Interviewer: The binder covers a patch of helices and strands on an RNase H type-1 domain-containing protein from Bacteria candidate phyla.

The target's sequence is: MDNHYTLYTDGGARGNPGPAATGAVVLDGQGKEQGHFSTYLGIATNNQAEYQALILGLGRLQKLINDEHKLGDISVTVLMDSELIVCQLKGEYRVKNTELKPLFAKVEELSKKFGRVTFKHIPREQNTRADALVNKTLDREAK

The starting minibinder, 72 residues long, is: QDEDEDREFDAYFKAFFLLSRMVAAVEEDGGAERAIRIARELFRLLDESPMSSESKDEFTIEAERLLAELAQ

Co-folded model of the target and the binder:
Amino acid sequence: MDNHYTLYTDGGARGNPGPAATGAVVLDGQGKEQGHFSTYLGIATNNQAEYQALILGLGRLQKLINDEHKLGDISVTVLMDSELIVCQLKGEYRVKNTELKPLFAKVEELSKKFGRVTFKHIPREQNTRADALVNKTLDREAK
Amino acid sequence: QDEDEDREFDAYFKAFFLLSRMVAAVEEDGGAERAIRIARELFRLLDESPMSSESKDEFTIEAERLLAELAQ
């Protein structure tokens, strides 16, 4: 059986642009948490933070697995609450924004290392753990 | 330990974000001053960073390439 992971990602800014952070939660195929991560970005837009959260989640999953030879056997479902970015990653919308293009390219680069990556939109209410990581990071930086 | 790995990853992650903003600034009309300010911030981050010298070199090479494009 293929190894499967689920990533919940969230990125947000207080202001657009404003102080921004990313959060990611990694679950294995049994739903057990393998890790949770967050990073402060400085001043960014909401969309920059959302893309950077994908980079955080995929990059951290690659590091958790720590075996380049196994990545090709791994499938990943990425769950996020930005419908726009999911549509961009599915190729339904073109990424024209110069600030987002290098982030989009990095997500594609990281995704290609895995056997399969699927991006799905979820309601914000189903992304509360990743959202909490973002808010905790932003609260810490405001002090 | 896990905190050291987290700091190393976070530094790489932040450096990449700065580099991505630098790419956008170089492509922007009138963005040279912003690109130079971002480059200075990136070089400061790299100097203080726990990243490997290999990773620091990769970021430095790319940032210098982008600065060279501004000089055209």

How do they meet?

Designer: The binder's first helix lies across hydrophobic target residues, including Leu41, Ile55, Leu56 and Leu103, bordered by charged Arg60, Glu99 and Lys106. All structures and binding outcomes here are computed, and none comes from an experiment.

Interviewer: What does p.Phe9Tyr do in that binder helix?

Designer: Predicted affinity falls. Phe9 rests against target Leu56, Gly59, Arg60 and Lys63. Tyrosine loses Leu56, and binder Phe16 loses target Ile55, so the added hydroxyl may shift the fit.

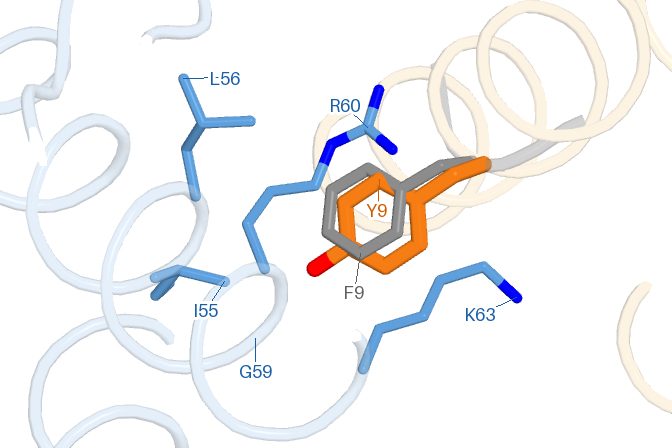
Replacement p.Phe9Tyr, with the old side chain gray, the new one orange, and target residues including Leu56 and Arg60 blue. These views use one predicted model apiece and draw its polar contacts as dashes; the description keeps to bonds found in a majority of the models.

Interviewer: And p.Phe13Ser?

Designer: Predicted binding is much weaker. Phe13 nestles among target Thr39, Leu41, Gln52, Ile55 and Leu56, its backbone hydrogen-bonding to Gln52. Serine probably leaves that space unfilled, though this design has no reliable bound arrangement.

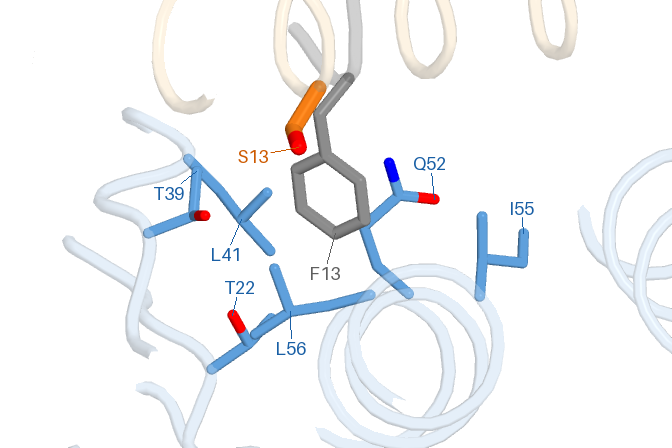
Replacement p.Phe13Ser beside target Leu41, Gln52 and Ile55.

Interviewer: What about p.Asp10Tyr/p.Phe16Leu?

Designer: The pair is predicted to destabilize the complex greatly. Asp10 hydrogen-bonds to target Thr39 and forms a salt bridge with Arg60, while binder Phe16 lies against target Ile55 and Lys106. The new contacts are uncertain, and neither replacement can be blamed individually.

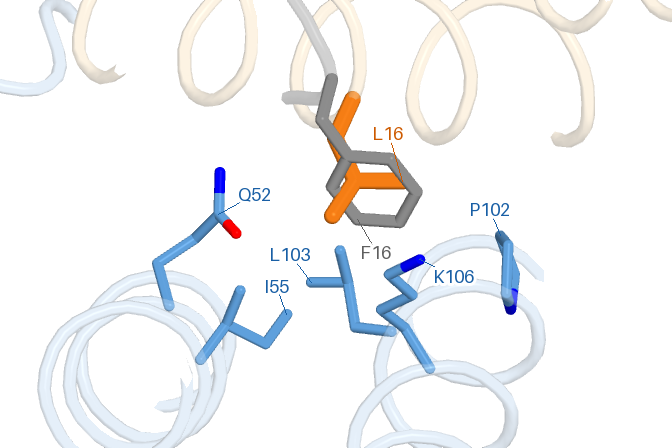
Replacement p.Phe16Leu near target Ile55 and Lys106.

Interviewer: How does p.Phe17Leu/p.Glu27His fare?

Designer: Predicted affinity falls steeply, and the binder cannot be placed confidently. Phe17 spans target Leu41, Ala44, Gln48, Gln52 and Leu103, whereas binder Glu27 only grazes target Thr98. Losing the ring could matter, but the effects aren't separated.

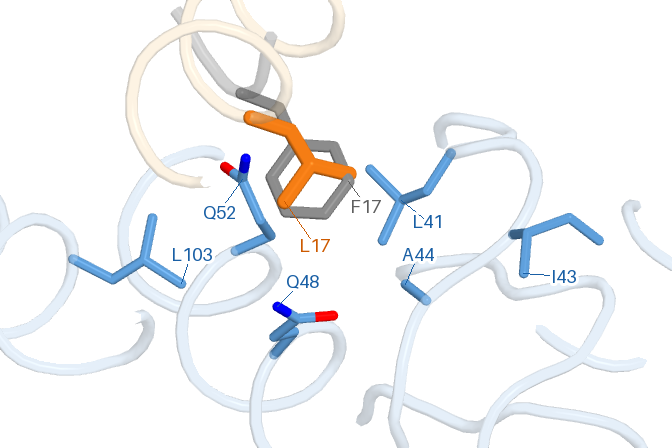
Replacement p.Phe17Leu among target Leu41, Gln48 and Leu103.

Interviewer: And p.Glu5Ala?

Designer: Predicted binding is essentially unchanged, so the starting sequence remains the working design. Glu5 merely brushes target Lys63, and alanine makes no lasting contact. Binder Asp10 loses its hydrogen bond to target Thr39 without evident cost.

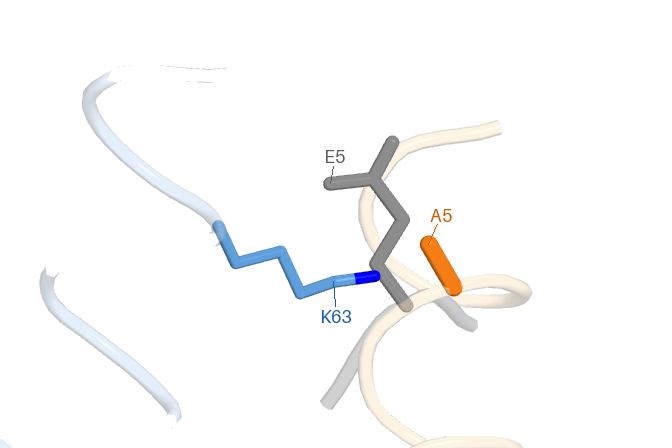
Replacement p.Glu5Ala near target Lys63.

Interviewer: What happens with p.Ala24His?

Designer: This is expected to be a far weaker binder. Ala24 sits against target Thr98 and Glu99. A bulky ring may not fit there, although no dependable structure emerges to show a clash.

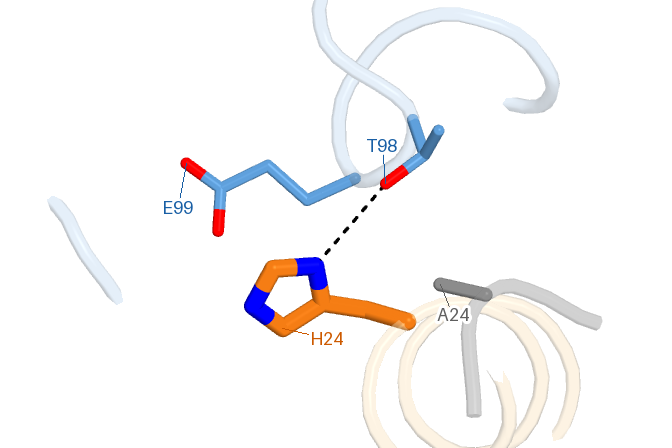
Replacement p.Ala24His beside target Thr98 and Glu99.

Interviewer: And p.Phe13His?

Designer: Predicted affinity drops sharply, leaving the binder's placement unresolved. Histidine keeps a ring but is smaller and more polar. Like serine, it suggests that the patch around target Ile55 and Leu56 prefers hydrophobic bulk.

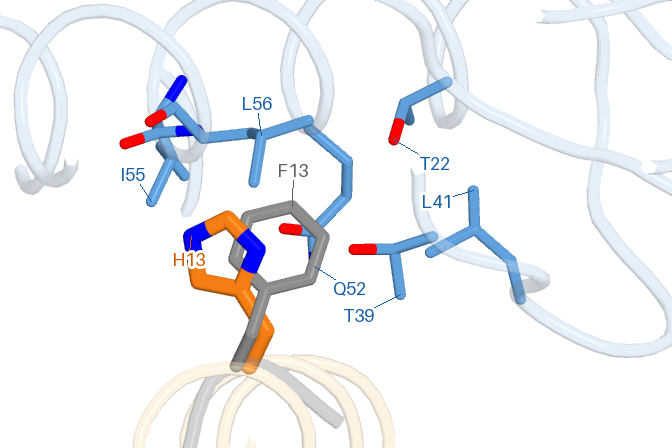
Replacement p.Phe13His among target Thr39, Ile55 and Leu56.

Interviewer: What of p.Phe9Asn/p.Arg34Met?

Designer: Modelled binding is far weaker, with no trustworthy arrangement. The pair removes both the ring lying on target Leu56 and the charge by which Arg34, in the binder's second helix, pairs with target Glu99. Either loss could contribute.

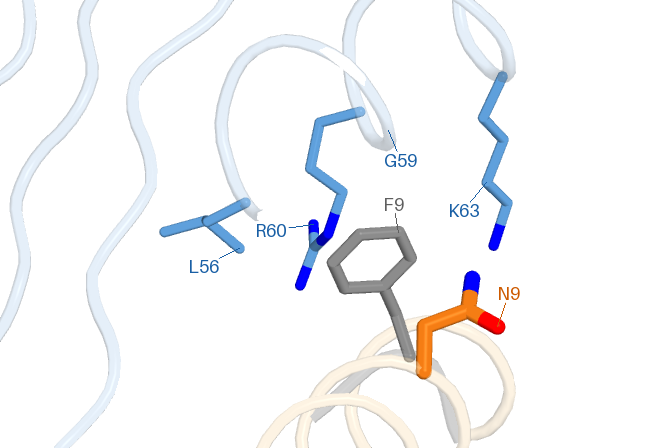
Replacement p.Phe9Asn near target Leu56, Gly59 and Arg60.

Interviewer: And p.Phe13Tyr/p.Phe16Ala?

Designer: These are predicted to destabilize the complex severely. One adds a hydroxyl at a largely hydrophobic site, and the other removes the ring against target Ile55 and Lys106. Both are plausible causes, but the new contacts can't be established.

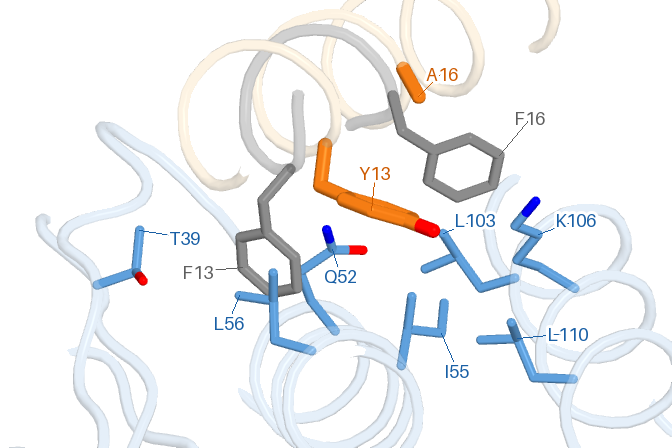
Replacements p.Phe13Tyr/p.Phe16Ala with target Gln52, Ile55 and Lys106.

Interviewer: How about p.Asp10Ser/p.Phe17Asn?

Designer: Predicted affinity falls a long way, and the model finds no convincing placement. Serine lacks the charge that paired with target Arg60, and asparagine is presumably a poor partner for target Leu41 and Leu103. Their separate costs are unknown.

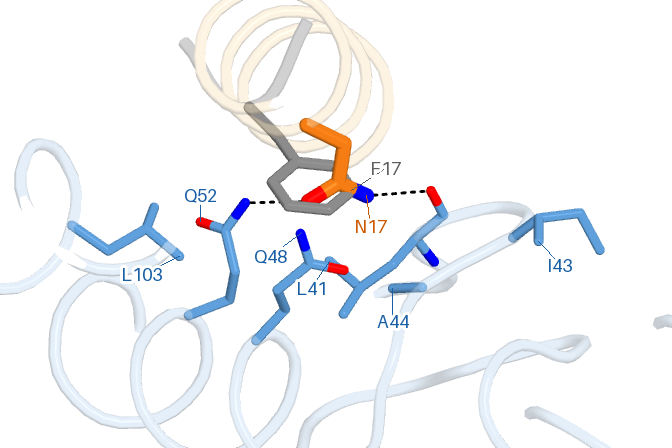
Replacement p.Phe17Asn near target Leu41, Ala44 and Leu103.

Interviewer: And p.Phe16Leu/p.Phe17Leu?

Designer: Predicted binding is weaker. Leu16 trades target Ile55 for Leu103 while keeping Lys106, and binder Leu17 retains only target Gln48. Salt bridges to target Arg60 and Glu99 disappear, though hydrogen bonds form to its Lys106 and Ile43 backbone. The contacts don't explain why this pair costs less than the earlier pairs containing either leucine.

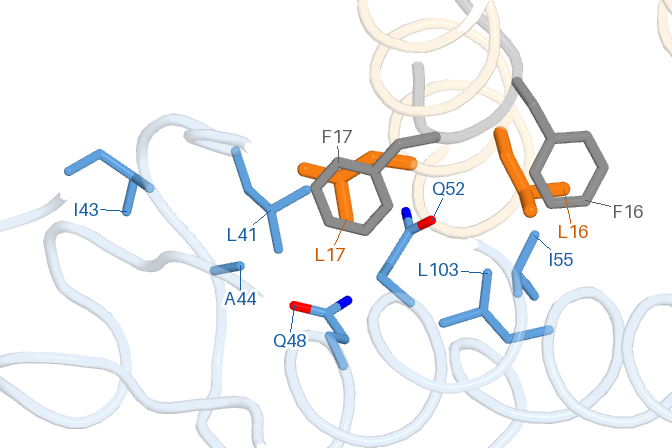
Replacements p.Phe16Leu/p.Phe17Leu with target Gln48, Ile55 and Leu103.

Interviewer: What does p.Phe17Thr do?

Designer: It is expected to give a much weaker binder, with no well-defined position on the target. Short, branched threonine probably cannot reach from target Leu41 to Leu103 as the ring does.

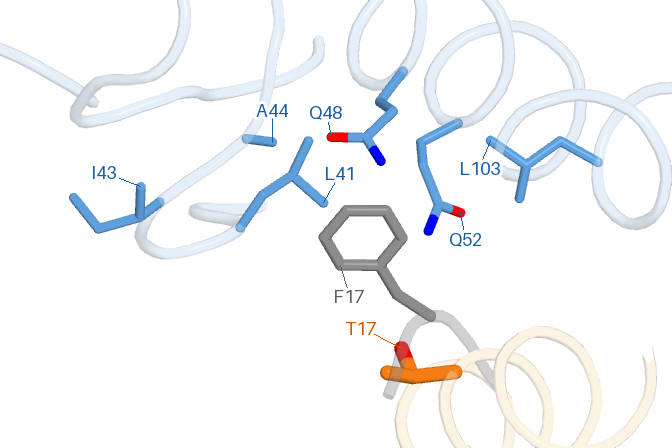
Replacement p.Phe17Thr among target Leu41, Gln52 and Leu103.

Interviewer: And p.Met22Leu?

Designer: Predicted affinity holds about level. Neither side chain engages the target steadily, although binder Val23 gains contact with target Pro102. The replacement isn't kept.

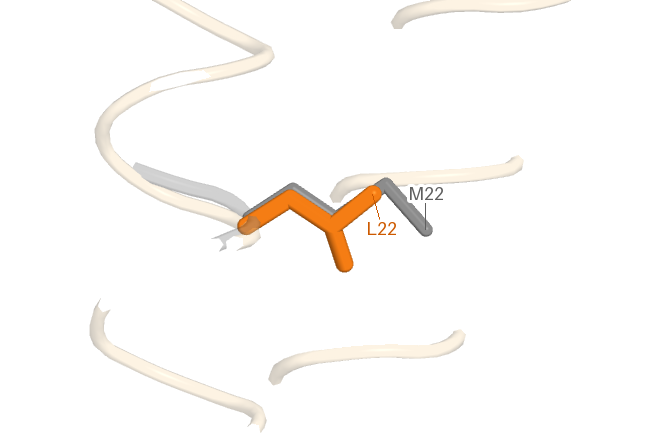
Replacement p.Met22Leu, with no target residue close enough to draw.

Interviewer: What about p.Asp10Tyr alone?

Designer: Predicted affinity rises, and this becomes the working design. Aspartate's polar bonds give way to a ring lying on target Thr39 and Leu56, while binder Lys14 loses contact with Thr39. The packing apparently outweighs the salt bridge. The earlier loss with p.Asp10Tyr/p.Phe16Leu therefore points to Leu16, at least in that combination.

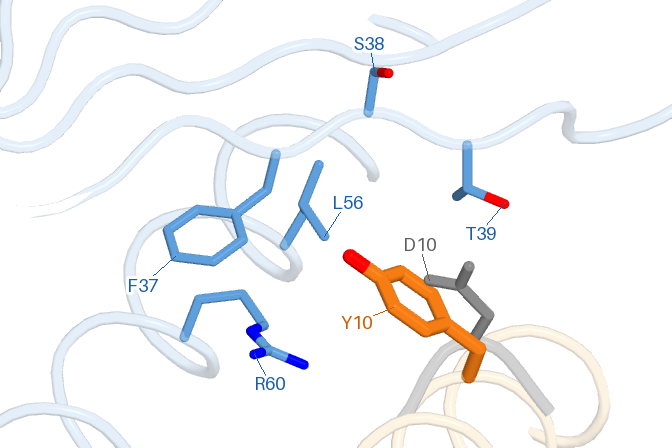
Replacement p.Asp10Tyr beside target Thr39, Leu56 and Arg60.

Interviewer: And p.Asp2Thr/p.Tyr12Asp?

Designer: The pair is predicted to stabilize the complex, and both are carried forward. Binder position 2, in a loop, has no persistent contact either way, and position 12 gives up a glancing touch on target Lys106. The contacts don't account for the gain.

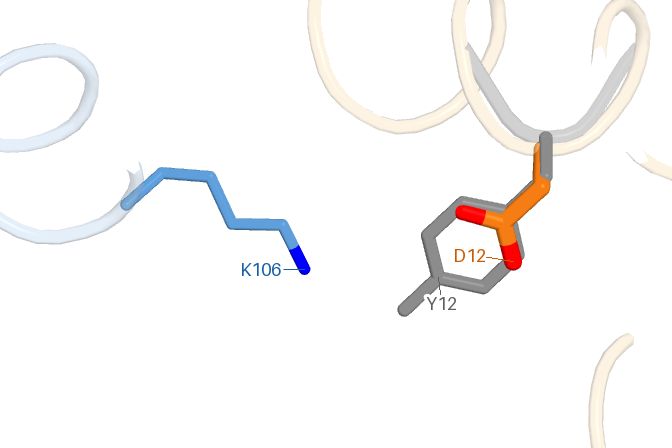
Replacement p.Tyr12Asp near target Lys106.

Interviewer: How does p.Tyr10Glu/p.Phe13Leu compare?

Designer: Predicted binding is much weaker than the working design's. Glu10 only skims target Ser38, Thr39 and Arg60, losing tyrosine's packing. Binder Leu13 hydrogen-bonds through its backbone to target Gln52, but no longer packs against that residue or Leu41. Losing either ring may contribute.

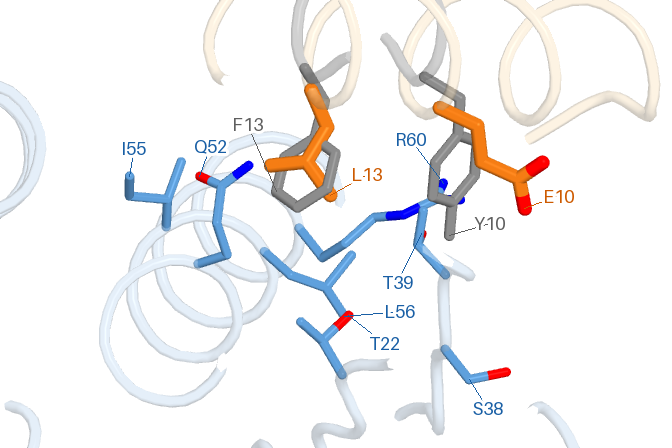
Replacements p.Tyr10Glu/p.Phe13Leu with target Thr39, Gln52 and Leu56.

Interviewer: And p.Arg21Gln/p.Ala24Gly?

Designer: This is expected to be a stronger binder, and both are kept. Where Arg21 hardly reaches target Gln48, glutamine hydrogen-bonds to the target's Ile43 backbone. Glycine eases off target Thr98 and Glu99, perhaps letting the helix settle: binder Phe16 gains target Pro102, binder Ser20 gains target Leu103, and binder Phe13 regains its backbone bond to target Gln52. Neither replacement earns the credit alone.

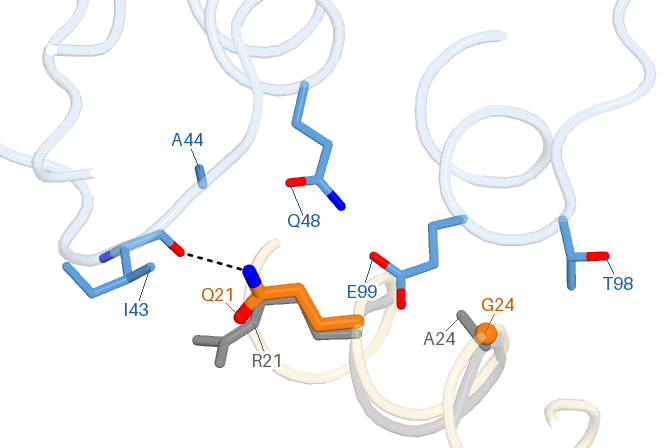
Replacements p.Arg21Gln/p.Ala24Gly near target Ile43, Thr98 and Glu99.

Interviewer: Which design is best overall?

Designer: That one, carrying p.Asp2Thr/p.Asp10Tyr/p.Tyr12Asp/p.Arg21Gln/p.Ala24Gly. Its predicted binding is far stronger than the starting design's, and its interface is modelled with confidence.

Its sequence is: QTEDEDREFYADFKAFFLLSQMVGAVEEDGGAERAIRIARELFRLLDESPMSSESKDEFTIEAERLLAELAQ

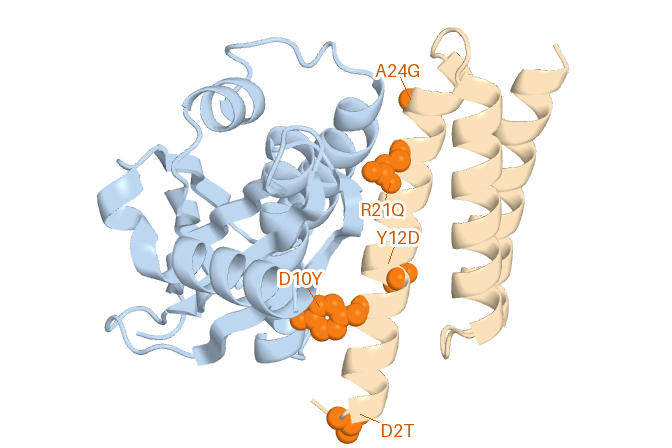
The whole final complex, with the target pale blue, the binder pale orange, and side chains that differ from the start as orange spheres.

Interviewer: What does this target want from a binder?

Designer: The predictions favor a helix with an aromatic face: phenylalanines at 9, 13, 16 and 17 and tyrosine at 10, covering target Thr39, Leu41, Ile55, Leu56 and Leu103. Around that face, the best design pairs its Asp6 with target Arg60, its Arg34 with target Glu99, and its Gln21 with the target's Ile43 backbone, though none of these is tested alone. The predictions also favor a very small residue at binder position 24. They argue against bulk there, against a hydroxyl on the ring at 9, and against smaller or more polar substitutes for the interface phenylalanines.